The binder covered a surface where a proline-rich loop lies beside the end of a helix and the polar stretch that follows it. This patch belongs to a Hedgehog/Intein (Hint) domain-containing protein from Gammaproteobacteria, and the 66-residue minibinder met it with two helices and their flanking loops. All structures and binding outcomes here were computed, and none was measured.

Target: MNNTQVLRKGTILIPTGPCDHLHVICNNPVFYPYLVKECVLAVNISTVNALIDYDNTCILKIGEHPFIKHDSYILYRKADIFGVNSISRNIDDGSFSTHQPFDDNTFEKILAGFAISKEVRPKIKSFYNKFCI

Starting binder: QEEEESEDNDPDVRRGLRMRVSMFAARNPELAGRSFSELLAAWRAWRRARDRRMLREDRGGDRYYQ

Predicted complex (target, then binder):
């Protein structure tokens, strides 16, 4: 088992369906007063489907991460604030898996998209502005 | 006053775990008759072992899932 630290640019595989979805951690842990705990912002990556209207703010290609096998988009609408201890417990018990961090160039594209995408919820935008830049 | 914080996984994660456990049970018929809790624990153990195996076998600098 790798170190369970949940850190900026880190990634985790979360079982949200019949397969895992890659999520990226957008900040090093910070104390979030509303939840009175250490938190991170995380957002999942989904495969582009040309038959649906997907958020094209940030498109990732094969080669930008080993888990990405097809053109993929960032699902900014579902970005959320997670407690670090909850993520850590799920990693420790095997429900979540850690994966390779994004490189700086790709990560900065993903992060910048929070300022561009119209899908980002107001609470998430506020957290992003305060803790992620 | 105590803030109510759900340490539970969100509904999507809970549904996903049930799906993964069901798929795991189908792949491992020797586990027929086990409770959901037992199957979940077995799936978690399998997943941890897979992660360790993948990390151990990585020789090209890529230690994560393919």
């Amino acid at each position: 088992m790798n170190n369970t630290q949940v850190l900026r640019k880190g990634t985790i595989l979360i079982p949200t369906g019949p397969c895992d979805h890659l999520h990226v951690i957008c900040n090093n842990p910070v104390f979030y007063p509303y939840l009175v705990k250490e938190c991170v912002l995380a957002v999942n990556i989904s495969t582009v489907n040309a038959l649906i209207d997907y958020d094209n703010t940030c498109i990732l290609k094969i080669g930008e991460h080993p888990f990405i096998k097809h053109d993929s988009y960032i699902l900014y609408r579902k970005a959320d604030i997670f407690g670090v201890n909850s993520i850590s417990r799920n990693i420790d018990d095997g429900s979540f898996s850690t994966h390779q961090p994004f490189d700086d160039n790709t990560f900065e594209k993903i992060l910048a998209g929070f300022a561009i995408s119209k899908e980002v919820r107001p609470k998430i935008k506020s957290f992003y502005n305060k803790f992620c830049i | 006053q105590e803030e109510e914080e759900s340490e539970d996984n969100d509904p999507d994660v809970r549904r996903g775990l049930r799906m993964r456990v069901s798929m795991f049970a189908a792949r491992n018929p020797e586990l027929a008759g086990r409770s959901f809790s037992e199957l979940l624990a077995a799936w978690r153990a399998w997943r941890r072992a897979r992660d360790r195996r993948m990390l151990r076998e990585d020789r090209g600098g890529d230690r994560y899932y393919q």

Each variant was made from, and compared with, the best design so far, called the baseline. Mutations always refer to the binder.

## R20Q

R20Q, in the first helix, improved predicted binding and became the baseline. Arginine had formed a salt bridge with target D20 and lain against P15, P18 and C19. Glutamine kept the proline contacts and hydrogen-bonded to target D20 and the G17 backbone, suggesting that a shorter amide suited this loop better than a positive charge.

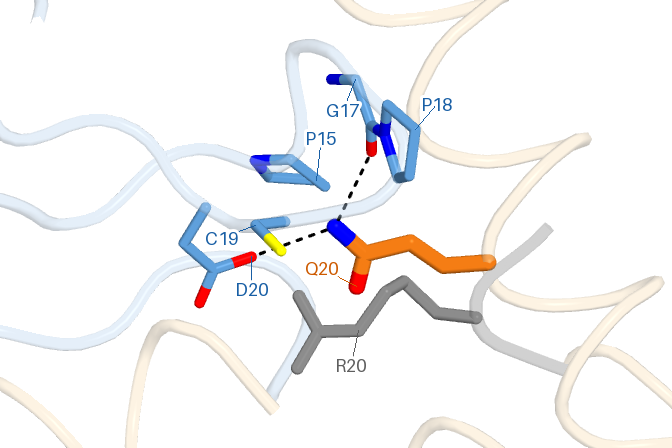
R20Q beside target P15, G17, P18 and D20, with the old side chain gray, the new one orange and target residues blue. In every panel, a dashed line is a polar contact in that particular model; the text goes by what most predictions agree on, which may be fewer bonds.

## D10P

D10P, in the loop before the first helix, was predicted to bind better and was carried forward. Aspartate had sat near the like charge of target D80, whereas proline rested against target F82. Trading repulsion for nonpolar contact probably helped, though the pose also shifted and binder N9 gained a hydrogen bond to target N90.

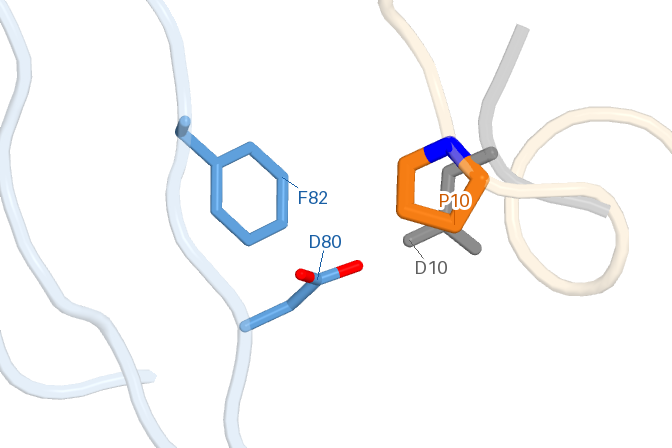
D10P near target D80 and F82.

## R48Y

R48Y, in the second helix, made a much poorer predicted binder. Tyrosine still touched target G94 but lost arginine's packing and backbone hydrogen bond at D93. Binder R47 and R50 also lost their bonds to target S97. A flexible, positive side chain seemed better suited to this acidic helix end.

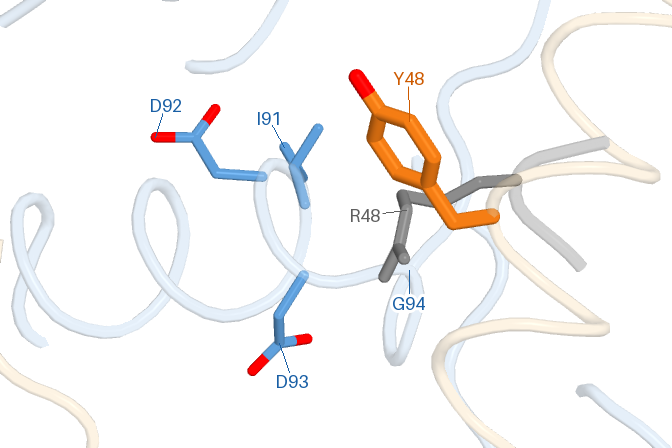
R48Y with target I91, D92, D93 and G94.

## W43K and R44P

Together, W43K and R44P sharply reduced predicted binding, and the binder could not be placed reliably. Tryptophan had covered target P15 and S95, while arginine had made a salt bridge to D93 and a hydrogen bond to S95. Proline may also have distorted the second helix, but the two effects could not be separated.

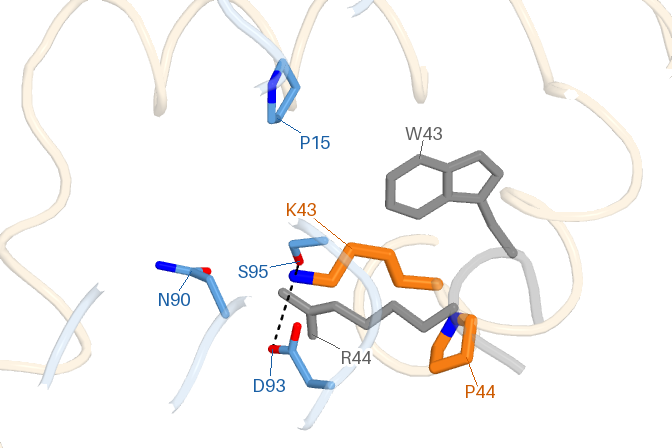
W43K and R44P with target P15, N90, D93 and S95.

## E5Y and R47Y

The variant carrying E5Y and R47Y was predicted to bind far worse, with no dependable docking. Binder E5, in the opening loop, had lacked a steady partner. R47, in the second helix, had paired with target D20 and hydrogen-bonded to S97 and the G94 and S95 backbone, making its loss the likelier cause.

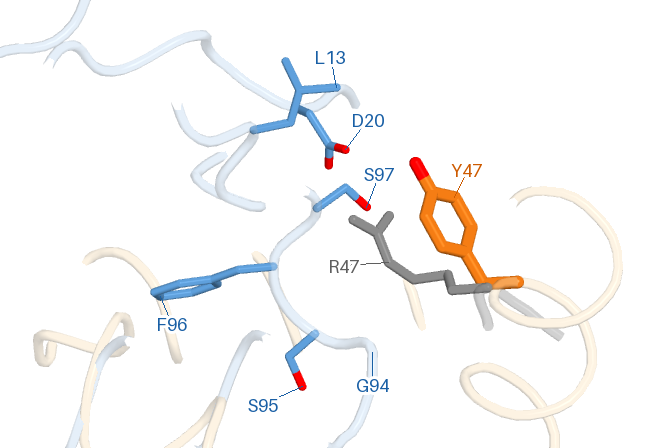
R47Y laid onto the earlier pose, near target D20, G94, S95 and S97.

## D51G

Predicted binding fell steeply with D51G, leaving the binder's position uncertain. Glycine removed the side chain that had hydrogen-bonded to target S97, and its flexibility may have loosened the second helix.

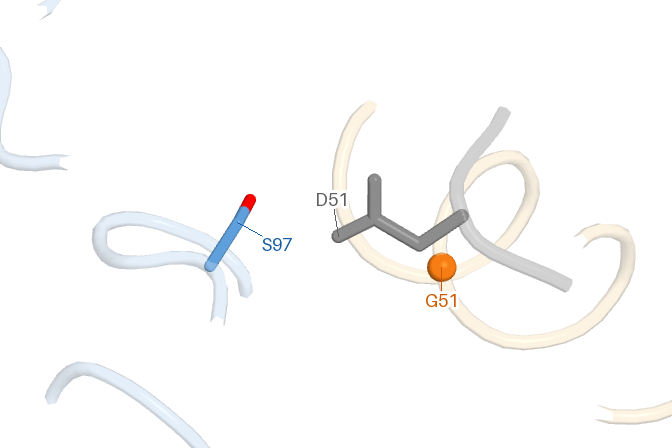
D51G laid onto the earlier pose, beside target S97.

## G16S

G16S gave a far poorer predicted binder with no well-defined complex. This first-helix glycine had only grazed target P15, T16 and G17. The helix probably passed too close to that loop to admit a side chain comfortably.

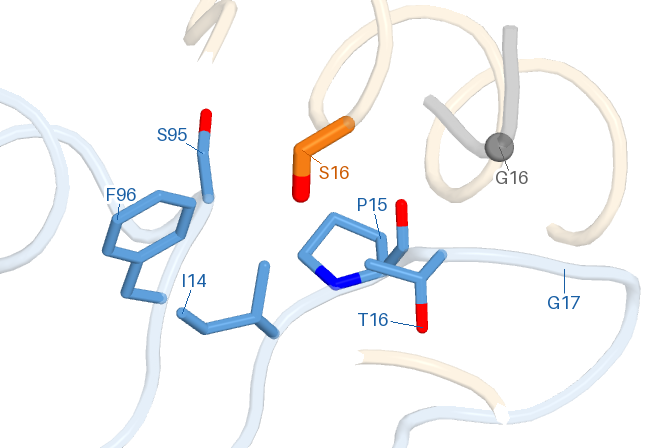
G16S overlaid on the earlier pose, facing target P15, T16 and G17.

## L17W and Q20D

Combining L17W with Q20D greatly reduced predicted binding, and no reliable arrangement emerged. Leucine had rested on target P15, and glutamine had hydrogen-bonded to the same loop. Tryptophan may have been too bulky, or the new aspartate may have repelled the target's D20.

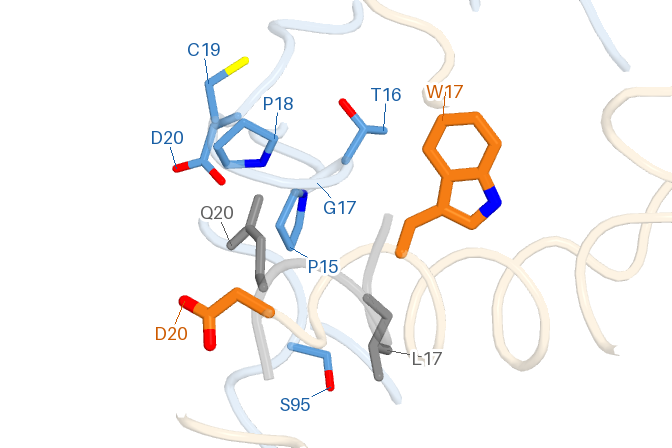
L17W and Q20D along the target loop from P15 to D20.

## P10F

With P10F, the design was predicted to bind much worse and lacked a trustworthy pose. Proline had fitted against target F82. Phenylalanine is also nonpolar, so proline's compact shape or its restraint of the backbone probably mattered.

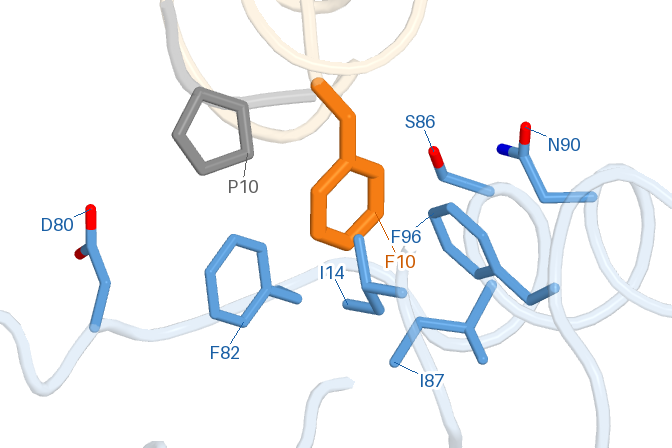
P10F among target I14, F82, I87 and F96.

## E5G and R44N

E5G with R44N left predicted binding far weaker and the docking unresolved. Binder E5 had no steady contact to lose, whereas R44 had engaged target D93 and S95. Short, neutral asparagine cannot replace the salt bridge to D93, a plausible cause that this pair did not isolate.

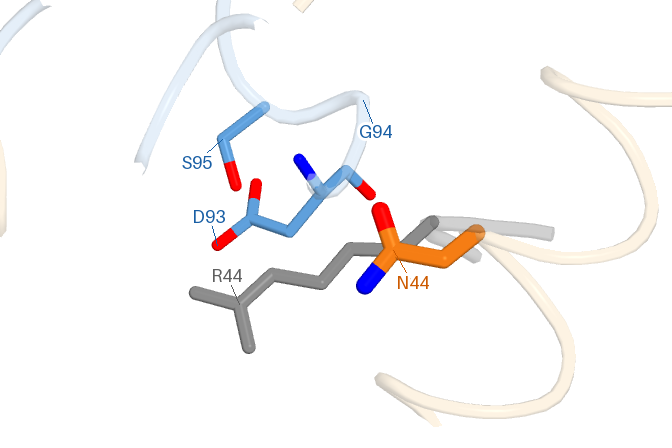
R44N laid onto the earlier pose, with target D93, G94 and S95.

## M19F and Y65L

M19F and Y65L together reduced predicted binding. In the first helix, methionine had touched target G17 and P18, while the stiffer phenylalanine met only P18. In the binder's tail, leucine gave up tyrosine's contact with target H99. Either loss could have contributed.

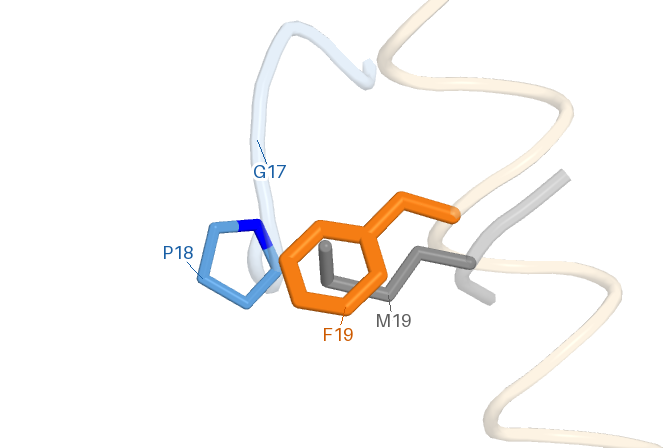
M19F beside target G17 and P18.

## M19S

M19S was a much poorer predicted binder and could not be positioned with confidence. Small, polar serine presumably failed to cover target G17 and P18 as the long methionine had.

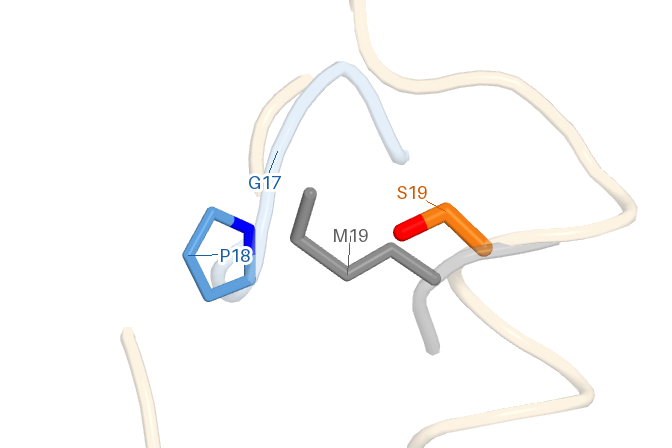
M19S overlaid on the earlier pose, near target G17 and P18.

## G16Y

G16Y cut predicted binding severely, leaving no convincing complex. Where glycine had skimmed target P15, T16 and G17, an aromatic ring now needed room. As with serine, crowding was the likely explanation.

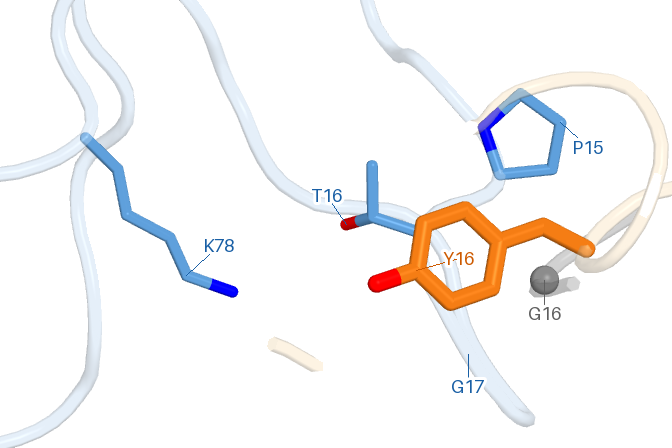
G16Y with target P15, T16, G17 and K78.

## L55M

Predicted binding was essentially unchanged by L55M, and the baseline stayed as it was. Neither side chain at this second-helix position made lasting contact with the target.

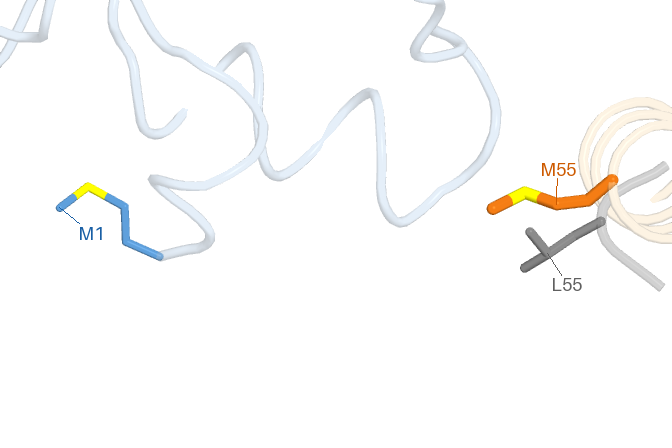
L55M shown with target M1.

## D51N and D58V

D51N and D58V, both in the second helix, improved predicted binding and joined the baseline. Asparagine kept the hydrogen bond to target S97 and added others to the G94 and F96 backbone, plausibly because its amide can donate bonds that aspartate cannot. Valine settled against target H99 and Q100, where aspartate had found no steady partner. Either mutation could explain the gain, which came despite some lost contacts from binder W43, R47 and R48.

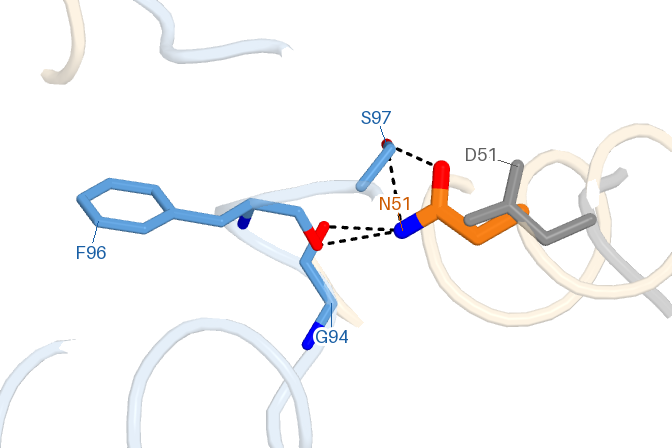
D51N with target G94, F96 and S97.

## E5Q and G16A

The pairing of E5Q and G16A was predicted to bind worse. Binder position 5 only brushed target R89, before and after. Alanine gained contact with target T16, but binder M19 lost target G17 and P18, and binder Q20 also lost P18. Even a methyl group may have nudged the helix off the loop, although it was not tested alone.

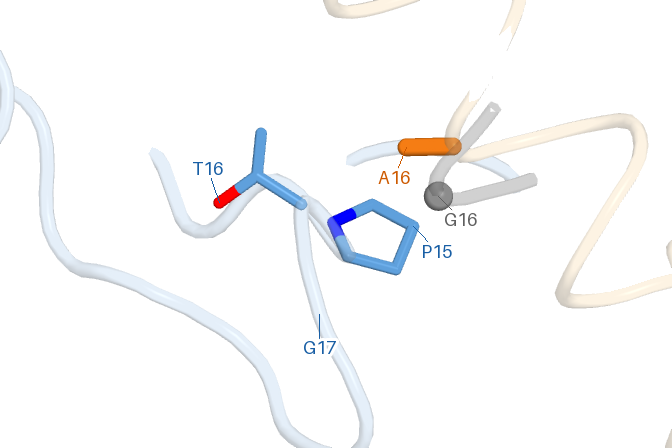
G16A facing target P15, T16 and G17.

## R47N

R47N strongly reduced predicted binding. Asparagine retained a hydrogen bond to the target's G94 backbone but lost the one to S95 and the salt bridge with D20. It apparently lacked the reach and charge to link both target loops.

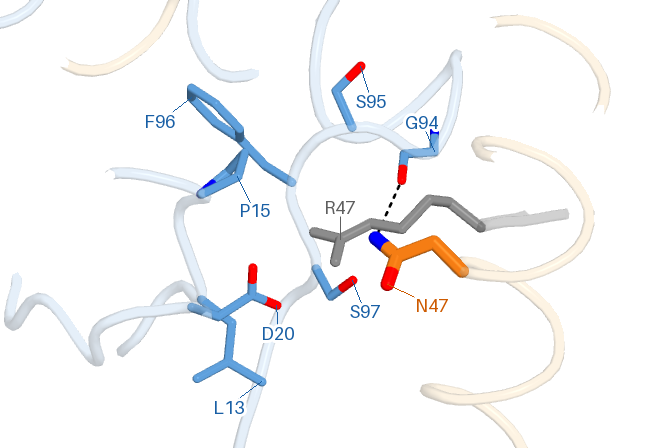
R47N with target D20, G94, S95 and S97.

## R47L

R47L made a far poorer predicted binder, with no reliable placement. Leucine's side chain can form neither the salt bridge to target D20 nor the hydrogen bonds to G94 and S95, so nonpolar bulk seemed no substitute for arginine.

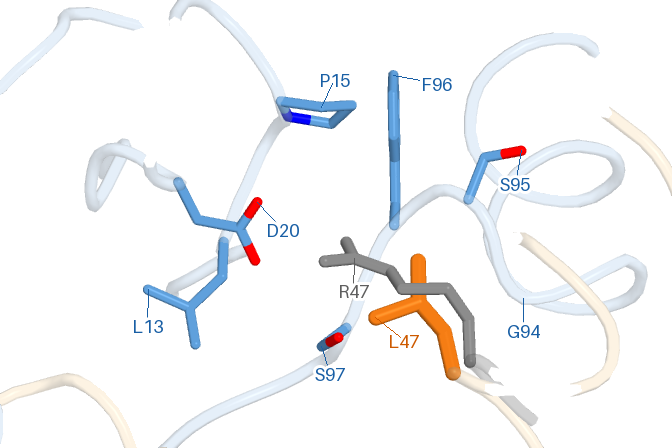
R47L laid onto the earlier pose, near target D20, G94 and S95.

## E5R

E5R left predicted binding about the same and was not kept. Glutamate had made only glancing contact with target R89. Arginine gained a salt bridge to target D93 but sat near R89's positive charge, so the effects may have cancelled.

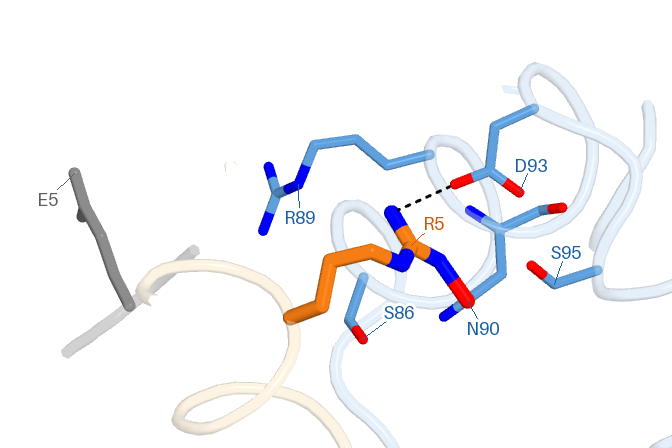
E5R near target R89 and D93, with the old binder laid onto the new pose.

## The resulting design

The best design carried D10P, R20Q, D51N and D58V. It was predicted to bind far better than the start, with a confidently modelled interface.

Final binder: QEEEESEDNPPDVRRGLRMQVSMFAARNPELAGRSFSELLAAWRAWRRARNRRMLREVRGGDRYYQ

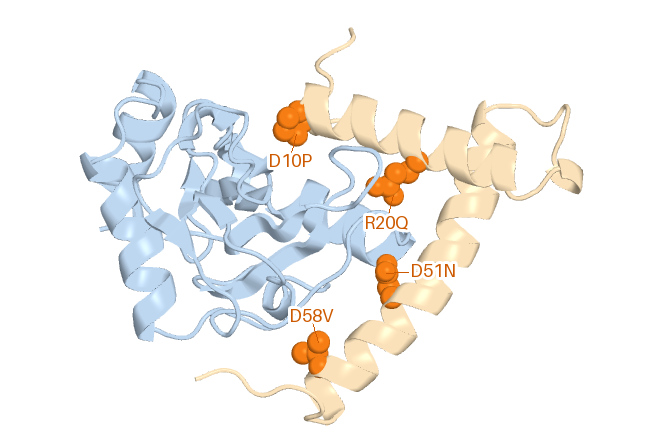
The final complex, with the target pale blue, the binder pale orange and side chains that differ from the start as orange spheres.

## What this target wants

In and around the binder's first helix, the predictions favored a close fit: compact P10 against target F82, flexible M19 over target G17 and P18, and Q20 hydrogen-bonding to that same loop. Glycine was preferred at binder position 16, where every variant with a side chain fared worse.

In the second helix, they favored long, positive side chains, with R47 linking target D20 to the G94 and S95 backbone and R48 engaging target D93. Binder W43 and R44 also appeared to carry the interface, though they were changed only in double mutants. Further along, the preferred combination was an amide at position 51 near target S97 and valine at 58 against target H99 and Q100.

The predictions argued against replacing those arginines, putting an acid or a large ring at binder position 10, shrinking position 19 to serine, or placing glycine or proline along the contact face of the second helix. Binder positions 5 and 55 tolerated the single mutations tried but offered no predicted gain.